The surface this antibody covers, on a DHHA1 domain-containing protein from Gammaproteobacteria, is made of short stretches of helix, several strands and a glycine-rich loop. The binder is an Fv, a paired heavy-chain and light-chain variable domain, with residues numbered sequentially along each chain. All the structures here are predictions, and each effect comes from comparing modelled interfaces, with nothing measured.

Target sequence: MKRRLVIGGHDVPVASLPYTLTSDAGHLMAQGETFAACYWDTPDGRVFSLRSADEGLDVSEIAKQYGGGGHRNASGFRVPFGHELTK

Starting antibody: VH: QVQLQQSGTELVMPGASVKMSCKASGYTFTNFDMHWVKQRPGQGLEWIGSIYPEDGDTSHNEKFKGKATLTVDESSSTAYMQLSSLTSEDSAVYFCSRMLPGEFYLDYWGQGTSVTVSS VL: DIVLTQSPAILSVSPGERVSFSCRASQNIYNFLHWYQQRTNESPRLIIKYASSLASGIPSRFSGSGSGTDFTLSINSVESEDIADYYCQQGYGGKFTFGGGTKLELK

The predicted pose of the binder on its target:
Amino acid sequence: MKRRLVIGGHDVPVASLPYTLTSDAGHLMAQGETFAACYWDTPDGRVFSLRSADEGLDVSEIAKQYGGGGHRNASGFRVPFGHELTK
Amino acid sequence: QVQLQQSGTELVMPGASVKMSCKASGYTFTNFDMHWVKQRPGQGLEWIGSIYPEDGDTSHNEKFKGKATLTVDESSSTAYMQLSSLTSEDSAVYFCSRMLPGEFYLDYWGQGTSVTVSS
Amino acid sequence: DIVLTQSPAILSVSPGERVSFSCRASQNIYNFLHWYQQRTNESPRLIIKYASSLASGIPSRFSGSGSGTDFTLSINSVESEDIADYYCQQGYGGKFTFGGGTKLELK
Repeated sequence: MKRRLVIGGHDVPVASLPYTLTSDAGHLMAQGETFAACYWDTPDGRVFSLRSADEGLDVSEIAKQYGGGGHRNASGFRVPFGHELTK
Repeated sequence: QVQLQQSGTELVMPGASVKMSCKASGYTFTNFDMHWVKQRPGQGLEWIGSIYPEDGDTSHNEKFKGKATLTVDESSSTAYMQLSSLTSEDSAVYFCSRMLPGEFYLDYWGQGTSVTVSS
Repeated sequence: DIVLTQSPAILSVSPGERVSFSCRASQNIYNFLHWYQQRTNESPRLIIKYASSLASGIPSRFSGSGSGTDFTLSINSVESEDIADYYCQQGYGGKFTFGGGTKLELK
């Protein structure tokens, strides 16, 4: 499933995908964007996997806004169900 | 089935370097961070650092900067850690463990590599 | 750095008893606290993630609770296979720390 959300103040492409696909799909979706996100749901909430191209944003700084982190081009965070990003 | 197979026991001289390996199988190597954790005999766990195989980006516990060098070989799905300027404080078991970027727990662990620095 | 303080250092129990392990963080880490079991001569094994979520394949006698700075791991009826060291770990902000561990042993 693919759509757009505002994450960390940026309007970005988002897709619901199994975690095994998130790196490849996120990289393709991030071309021409500030970054892209993939997510999957767990019993604990929604996990977001962020990817950016070298030209895009440092997604570790985006993820930190939600208590997550990672690397410049690959980061993530989790939000509980009921959070704005789960709607 | 996810497996992390680590290289064998190392007996080394003080002042030397050692390079150990962690071969991953059962998953897409470039999709996960690889973490390294130290455990001295009878002691707790101490995080060393991590590497993201896709781009080679690393993060280190400050205590281990200059001590531990983390690298990967994507073609063999293998992560490496080199320890330099060995002292008796480096005698420990070293674990590799993986993490999905964006999660912050270590879901699969290697069996550990024992390093003994002779006195 | 975020410091995790585990207490007590050693828990001595009889089989079938309920036990609780404490982990306290030096600052608010929300629910980003995870628990590991390490049996003698084995690698650590993830048992609880995000304070309260049971990891895959872990028996239901294990449970976790807490948020913020105060976290608890519980075993509601200890079995002999549960004899191990237990560690809490946090990765908030992408840098990892472990607690000092609590040893669970038989009386």

Each trial mutates the parent sequence, meaning the best design so far.

The first trial puts heavy-chain tyrosine in place of Phe32, aspartate in place of Glu54, arginine in place of Leu100 and tyrosine in place of Pro101. On the target, Phe32 and Leu100 rest against Tyr19, Leu100 also meets Trp40, Glu54 hydrogen-bonds to Ser23, and Pro101 grazes Ala74. The binder ends up with worse predicted binding and no reliable placement. Burying arginine beside aromatic rings may be costly, but no mutation can be singled out.

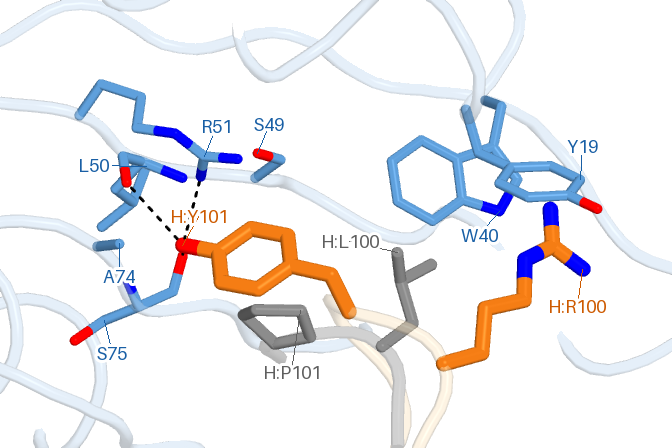
Heavy-chain tyrosine in place of Pro101 and arginine in place of Leu100 near target Tyr19, Trp40 and Ala74, with old side chains gray, new ones orange and target residues blue. Throughout, dashed lines are the polar contacts of just the one model drawn; the text follows the consensus of the predictions, so the two can differ.

Next comes phenylalanine alone in place of heavy-chain Leu100, the neighbor of target Tyr19 and Trp40. Predicted binding holds about level, and the parent stays. The ring keeps Tyr19 but loses Trp40, suggesting that either hydrophobic side chain serves.

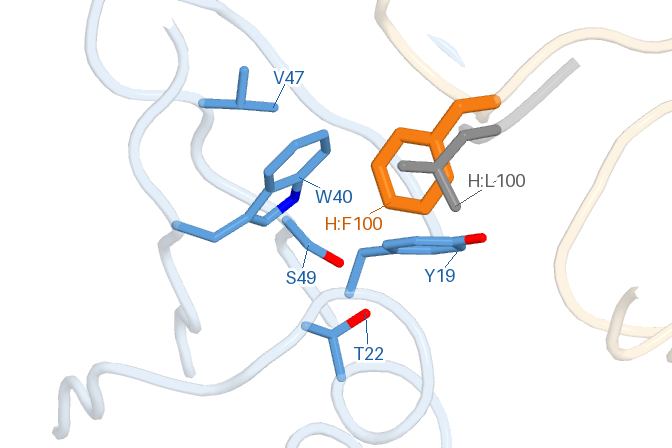
Phenylalanine in place of heavy-chain Leu100, with target Tyr19 and Trp40.

Another heavy-chain trial has serine in place of Asp33, isoleucine in place of both Tyr52 and Arg98, and valine in place of Leu100. Asp33 hydrogen-bonds to target His71, Tyr52 lies against His71 and Ala74, Leu100 meets Tyr19 and Trp40, and Arg98 has no stable contact. The set disfavors binding in the model, which finds no convincing arrangement. Shrinking several contact residues at once may remove too much surface.

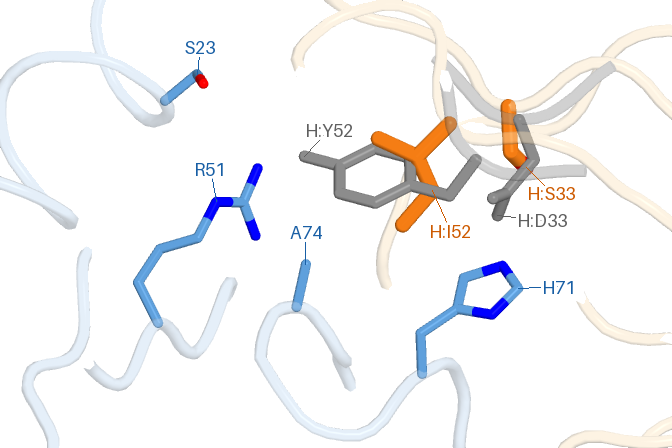
Heavy-chain isoleucine in place of Tyr52 and serine in place of Asp33, with target His71 and Ala74.

Now the heavy chain takes glutamate in place of Asp57, which hydrogen-bonds to target His71, and isoleucine in place of Gly102, which skims the target strand from Ser75 to Phe77. Leucine goes in place of light-chain Tyr50, which leans on target Arg78. The binder is predicted to bind worse, and its position is uncertain. Crowding at the strand or losing the ring beside Arg78 could be responsible.

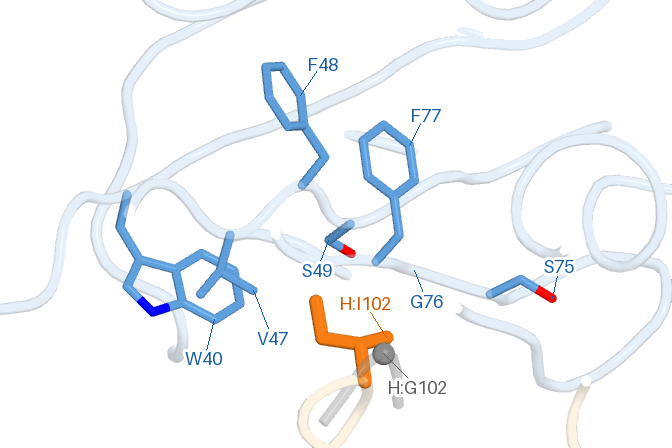
Isoleucine in place of heavy-chain Gly102, with target Val47, Ser75, Gly76 and Phe77.

With aspartate in place of light-chain Asn31, a CDR-L1 residue that only brushes target Arg78, modelled binding improves. Aspartate is nearly the same shape as asparagine but negatively charged, and it forms a salt bridge with Arg78 that likely explains the gain. This becomes the parent sequence.

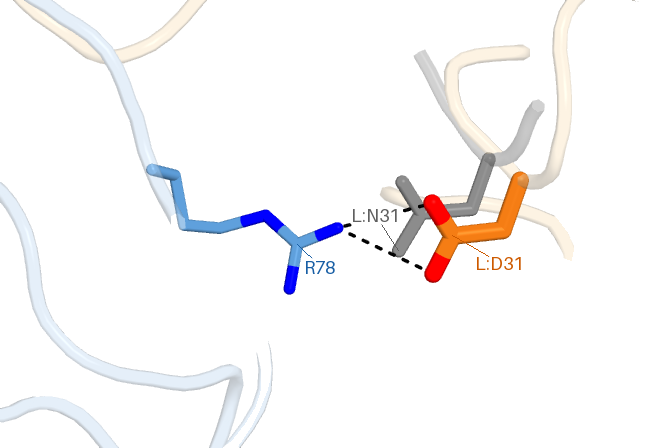
Aspartate in place of light-chain Asn31, with target Arg78.

Threonine then goes in place of both heavy-chain Ile51, which has no lasting target contact, and Phe104, which covers target Gly68, Gly69 and Gly76. The pair favors predicted binding and is carried forward. Thr51 makes no steady contact, Thr104 just reaches target Gly67, and heavy-chain Asp57 loses its hydrogen bond to target His71. These contacts do not explain the gain.

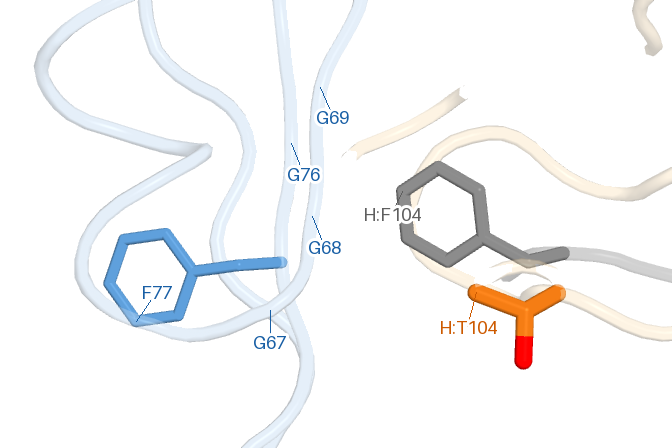
Threonine in place of heavy-chain Phe104, with target Gly67, Gly68, Gly69 and Gly76.

Take asparagine in place of heavy-chain Gly102, lightly touching target Val47 and Gly76 to Arg78, with alanine in place of light-chain Phe32, which sits on target Gly67. Predicted binding ends up far worse. Asn102 presses against target Trp40, Val47 and Gly76, while Ala32 leaves Gly67 and heavy-chain Leu100 leaves Trp40. Two regained hydrogen bonds to target His71 do not compensate. A polar group in a tight, greasy spot may hurt, as may uncovering Gly67.

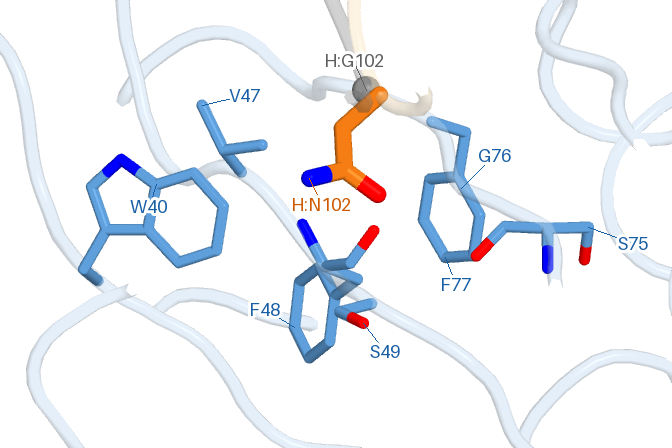
Asparagine in place of heavy-chain Gly102, with target Trp40, Val47 and Gly76.

The next mutation is isoleucine in place of heavy-chain Pro101, in CDR-H3, which makes only glancing contact with target Trp40 and Val47. Computed binding improves, and isoleucine joins the parent sequence. It settles against target Ala74 and Ser75, probably filling space that proline leaves open.

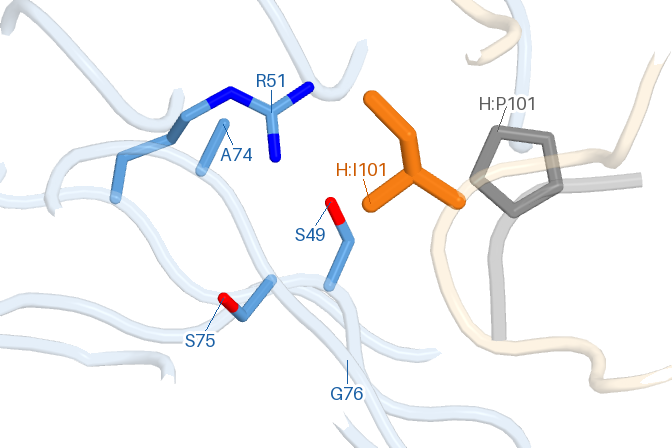
Isoleucine in place of heavy-chain Pro101, with target Ala74 and Ser75.

Isoleucine in place of light-chain Asp31, the salt-bridge partner of target Arg78, strongly disfavors predicted binding. The model no longer docks the antibody with confidence. Isoleucine offers arginine neither charge nor hydrogen bonds, which supports the importance of the acid.

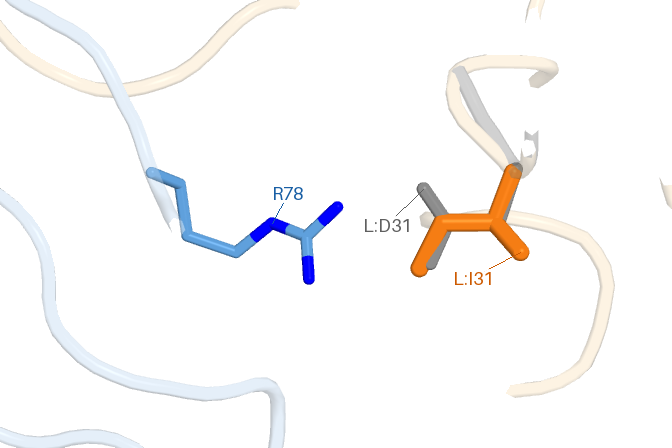
Isoleucine in place of light-chain Asp31, laid onto the earlier design's pose, with target Arg78.

The heavy chain next receives phenylalanine in place of Thr30, histidine in place of Asp33 and serine in place of Thr51. Thr30 grazes target Ser23 and Arg51, and the other two graze His71. Histidine also goes in place of light-chain Tyr92, which rests on target Gly67. The binder ends up binding far worse in the model. Phe30 meets target Ser23 and His92 adds Lys64, but backbone hydrogen bonds from light-chain Gly93 and Gly94 to target Gly67 and Gly68 give way to a Gly93–Gly68 bond. That slipped pairing may be the cost.

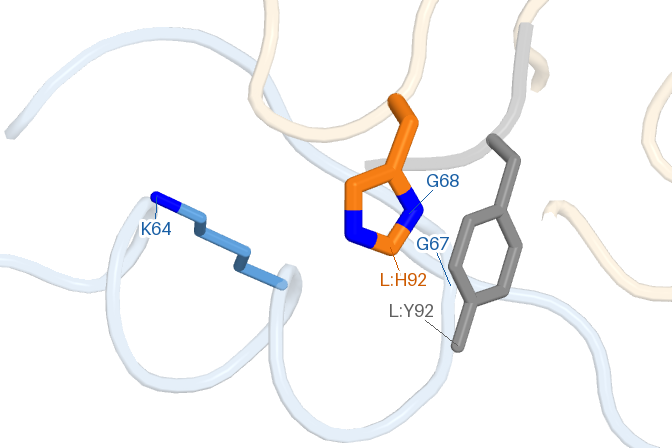
Histidine in place of light-chain Tyr92, with target Lys64, Gly67 and Gly68.

Consider leucine in place of heavy-chain Asp55, at the edge of target Asn73, and histidine in place of light-chain Tyr50, which lies against target Asp44 and Arg78. Predicted binding worsens sharply. Leu55 sits closer against Asn73, and His50 hydrogen-bonds to Arg78 but loses Asp44. The smaller ring may cover this site poorly, though leucine could share the blame.

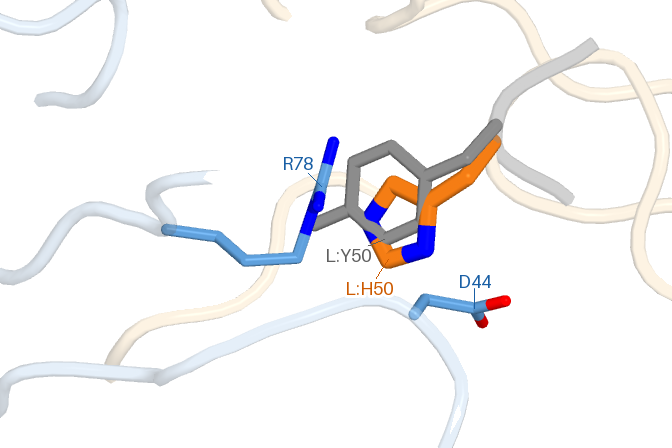
Histidine in place of light-chain Tyr50, with target Asp44 and Arg78.

Isoleucine returns in place of heavy-chain Thr51, which brushes target His71. The light chain takes threonine in place of Asp31, paired with target Arg78, and asparagine in place of Gly93, backbone-bonded to target Gly67. Together they heavily disfavor modelled binding. None of the new residues holds a contact, and light-chain Tyr50 loses target Asp44. The missing salt bridge and backbone bond are both plausible causes.

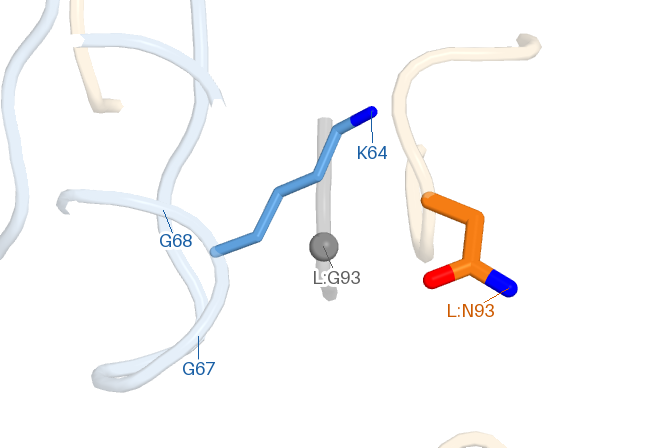
Asparagine in place of light-chain Gly93, with target Lys64, Gly67 and Gly68.

Valine goes in place of heavy-chain Phe32, beside target Tyr19, while the light chain gets methionine in place of Phe32 and leucine in place of Gly91, which respectively cover and graze target Gly67. The binder ends up with better predicted binding, and all three are kept. Their own contacts are much as before, but the backbones of heavy-chain Asn31 and Ile101 now hydrogen-bond to target Tyr19, and heavy-chain Asp33 bonds to target His71. The loops may seat better overall, although heavy-chain Leu100 loses target Trp40.

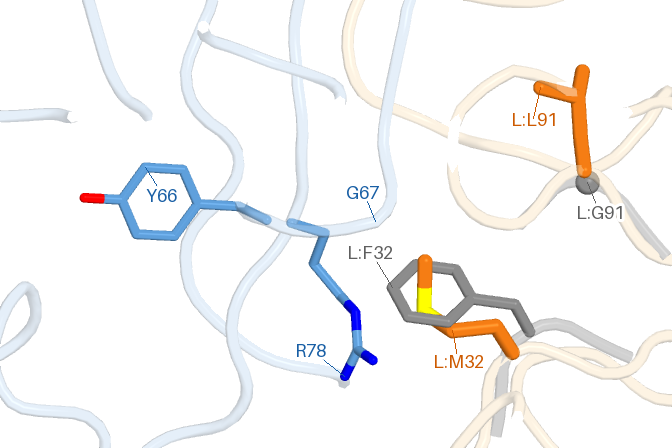
Light-chain methionine in place of Phe32 and leucine in place of Gly91, with target Tyr66, Gly67 and Arg78.

With serine alone in place of light-chain Tyr50, the CDR-L2 ring against target Asp44 and Arg78, computed binding falls steeply. Serine keeps Asp44 but loses Arg78. Arginine's flat, charged tip lies well against aromatic rings, and losing that support probably explains the drop.

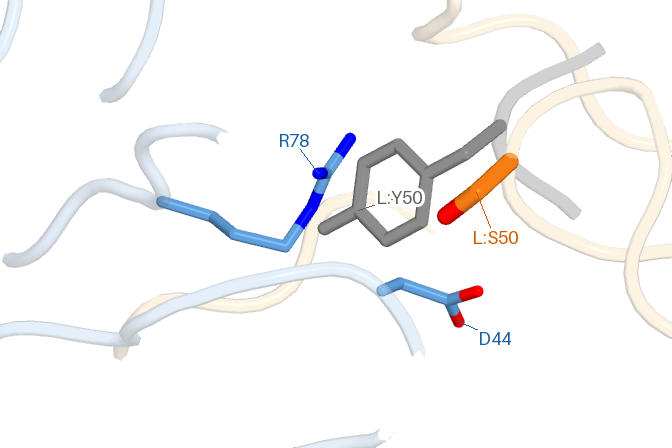
Serine in place of light-chain Tyr50, with target Asp44 and Arg78.

Another trial puts heavy-chain glycine in place of Ser59 and leucine in place of both Ile101 and Gly102, plus arginine in place of light-chain Tyr92. On the target, Ser59 grazes His71, Ile101 meets Tyr19 and Ser75, Gly102 skims the strands around Val47 and Gly76, and Tyr92 covers Gly67. The combination strongly disfavors predicted binding and yields no trustworthy complex. Crowding at heavy-chain position 102 is again a suspect, though never tested alone.

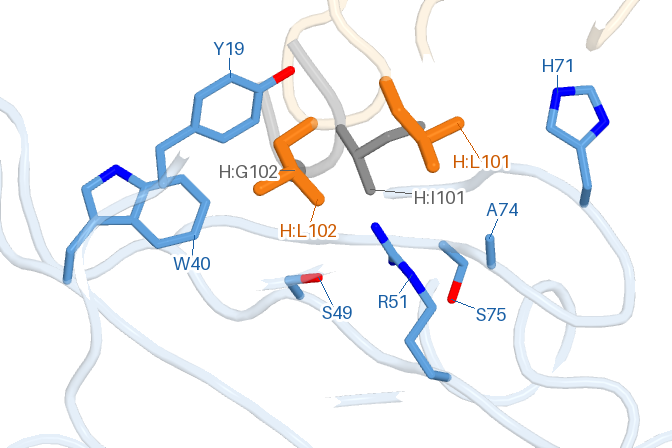
Leucine in place of heavy-chain Gly102 and Ile101, with target Tyr19, Trp40 and Ser75.

Glycine now goes in place of heavy-chain Glu54, which hydrogen-bonds to target Ser23 and His27 but sits near the like-charged Asp24. Tryptophan goes in place of light-chain Tyr50, against target Asp44 and Arg78. Phenylalanine in place of heavy-chain Tyr105 and glutamate in place of light-chain Lys95 alter residues without stable target contacts. Predicted binding improves, and all four are kept. Trp50 retains both partners, and Gly54 has none. Heavy-chain Ser50 and Tyr52 gain hydrogen bonds to target His71 and Ser23 respectively, while heavy-chain Asn31 bonds to target Thr20 and, along with Val32, leaves Tyr19. Relieved repulsion and a broader ring could both contribute.

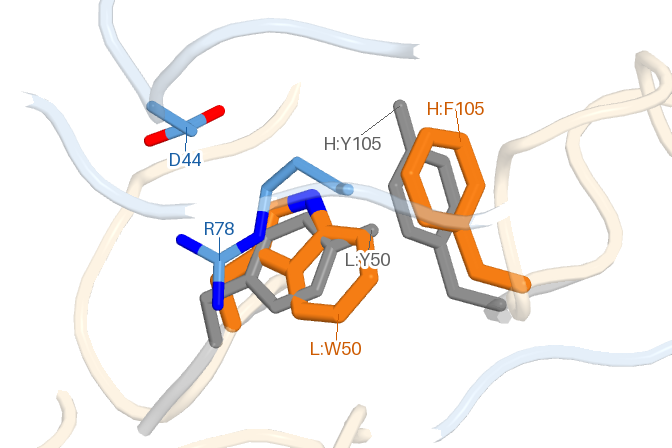
Tryptophan in place of light-chain Tyr50 and phenylalanine in place of heavy-chain Tyr105, with target Asp44 and Arg78.

That design is the overall best, with a confidently modelled interface and far better predicted binding than the starting antibody.

Final antibody: VH: QVQLQQSGTELVMPGASVKMSCKASGYTFTNVDMHWVKQRPGQGLEWIGSTYPGDGDTSHNEKFKGKATLTVDESSSTAYMQLSSLTSEDSAVYFCSRMLIGETFLDYWGQGTSVTVSS VL: DIVLTQSPAILSVSPGERVSFSCRASQNIYDMLHWYQQRTNESPRLIIKWASSLASGIPSRFSGSGSGTDFTLSINSVESEDIADYYCQQLYGGEFTFGGGTKLELK

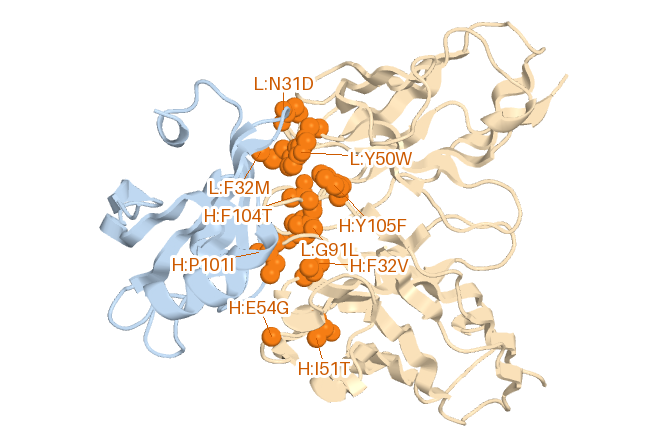
The whole final complex, with the target pale blue, the binder pale orange and side chains that differ from the start as orange spheres.

The predictions most clearly favor surrounding target Arg78 with an acid at light-chain position 31 and a large aromatic, tyrosine or tryptophan, at position 50. Light-chain Lys49 and Ser53 add a salt bridge and a hydrogen bond to target Asp44. At target Gly67 and Gly68, the favored designs keep light-chain Gly93 and Gly94 for backbone pairing, with Tyr92 and a sizable hydrophobic residue at position 32 as cover.

On the heavy chain, the predictions favor isoleucine at position 101 against target Ala74 and Ser75, and accept leucine or phenylalanine at 100 beside target Tyr19. In the best design, heavy-chain Asn31, Ser50 and Tyr52 supply hydrogen bonds around target Thr20, Ser23 and His71, though extra bonds to His71 appear in losing designs too.

The predictions argue against removing the charge or the large ring beside target Arg78. More tentatively, since these changes only come in groups, they disfavor enlarging heavy-chain Gly102, disturbing light-chain Tyr92 or Gly93, and keeping an acid at heavy-chain position 54 near target Asp24.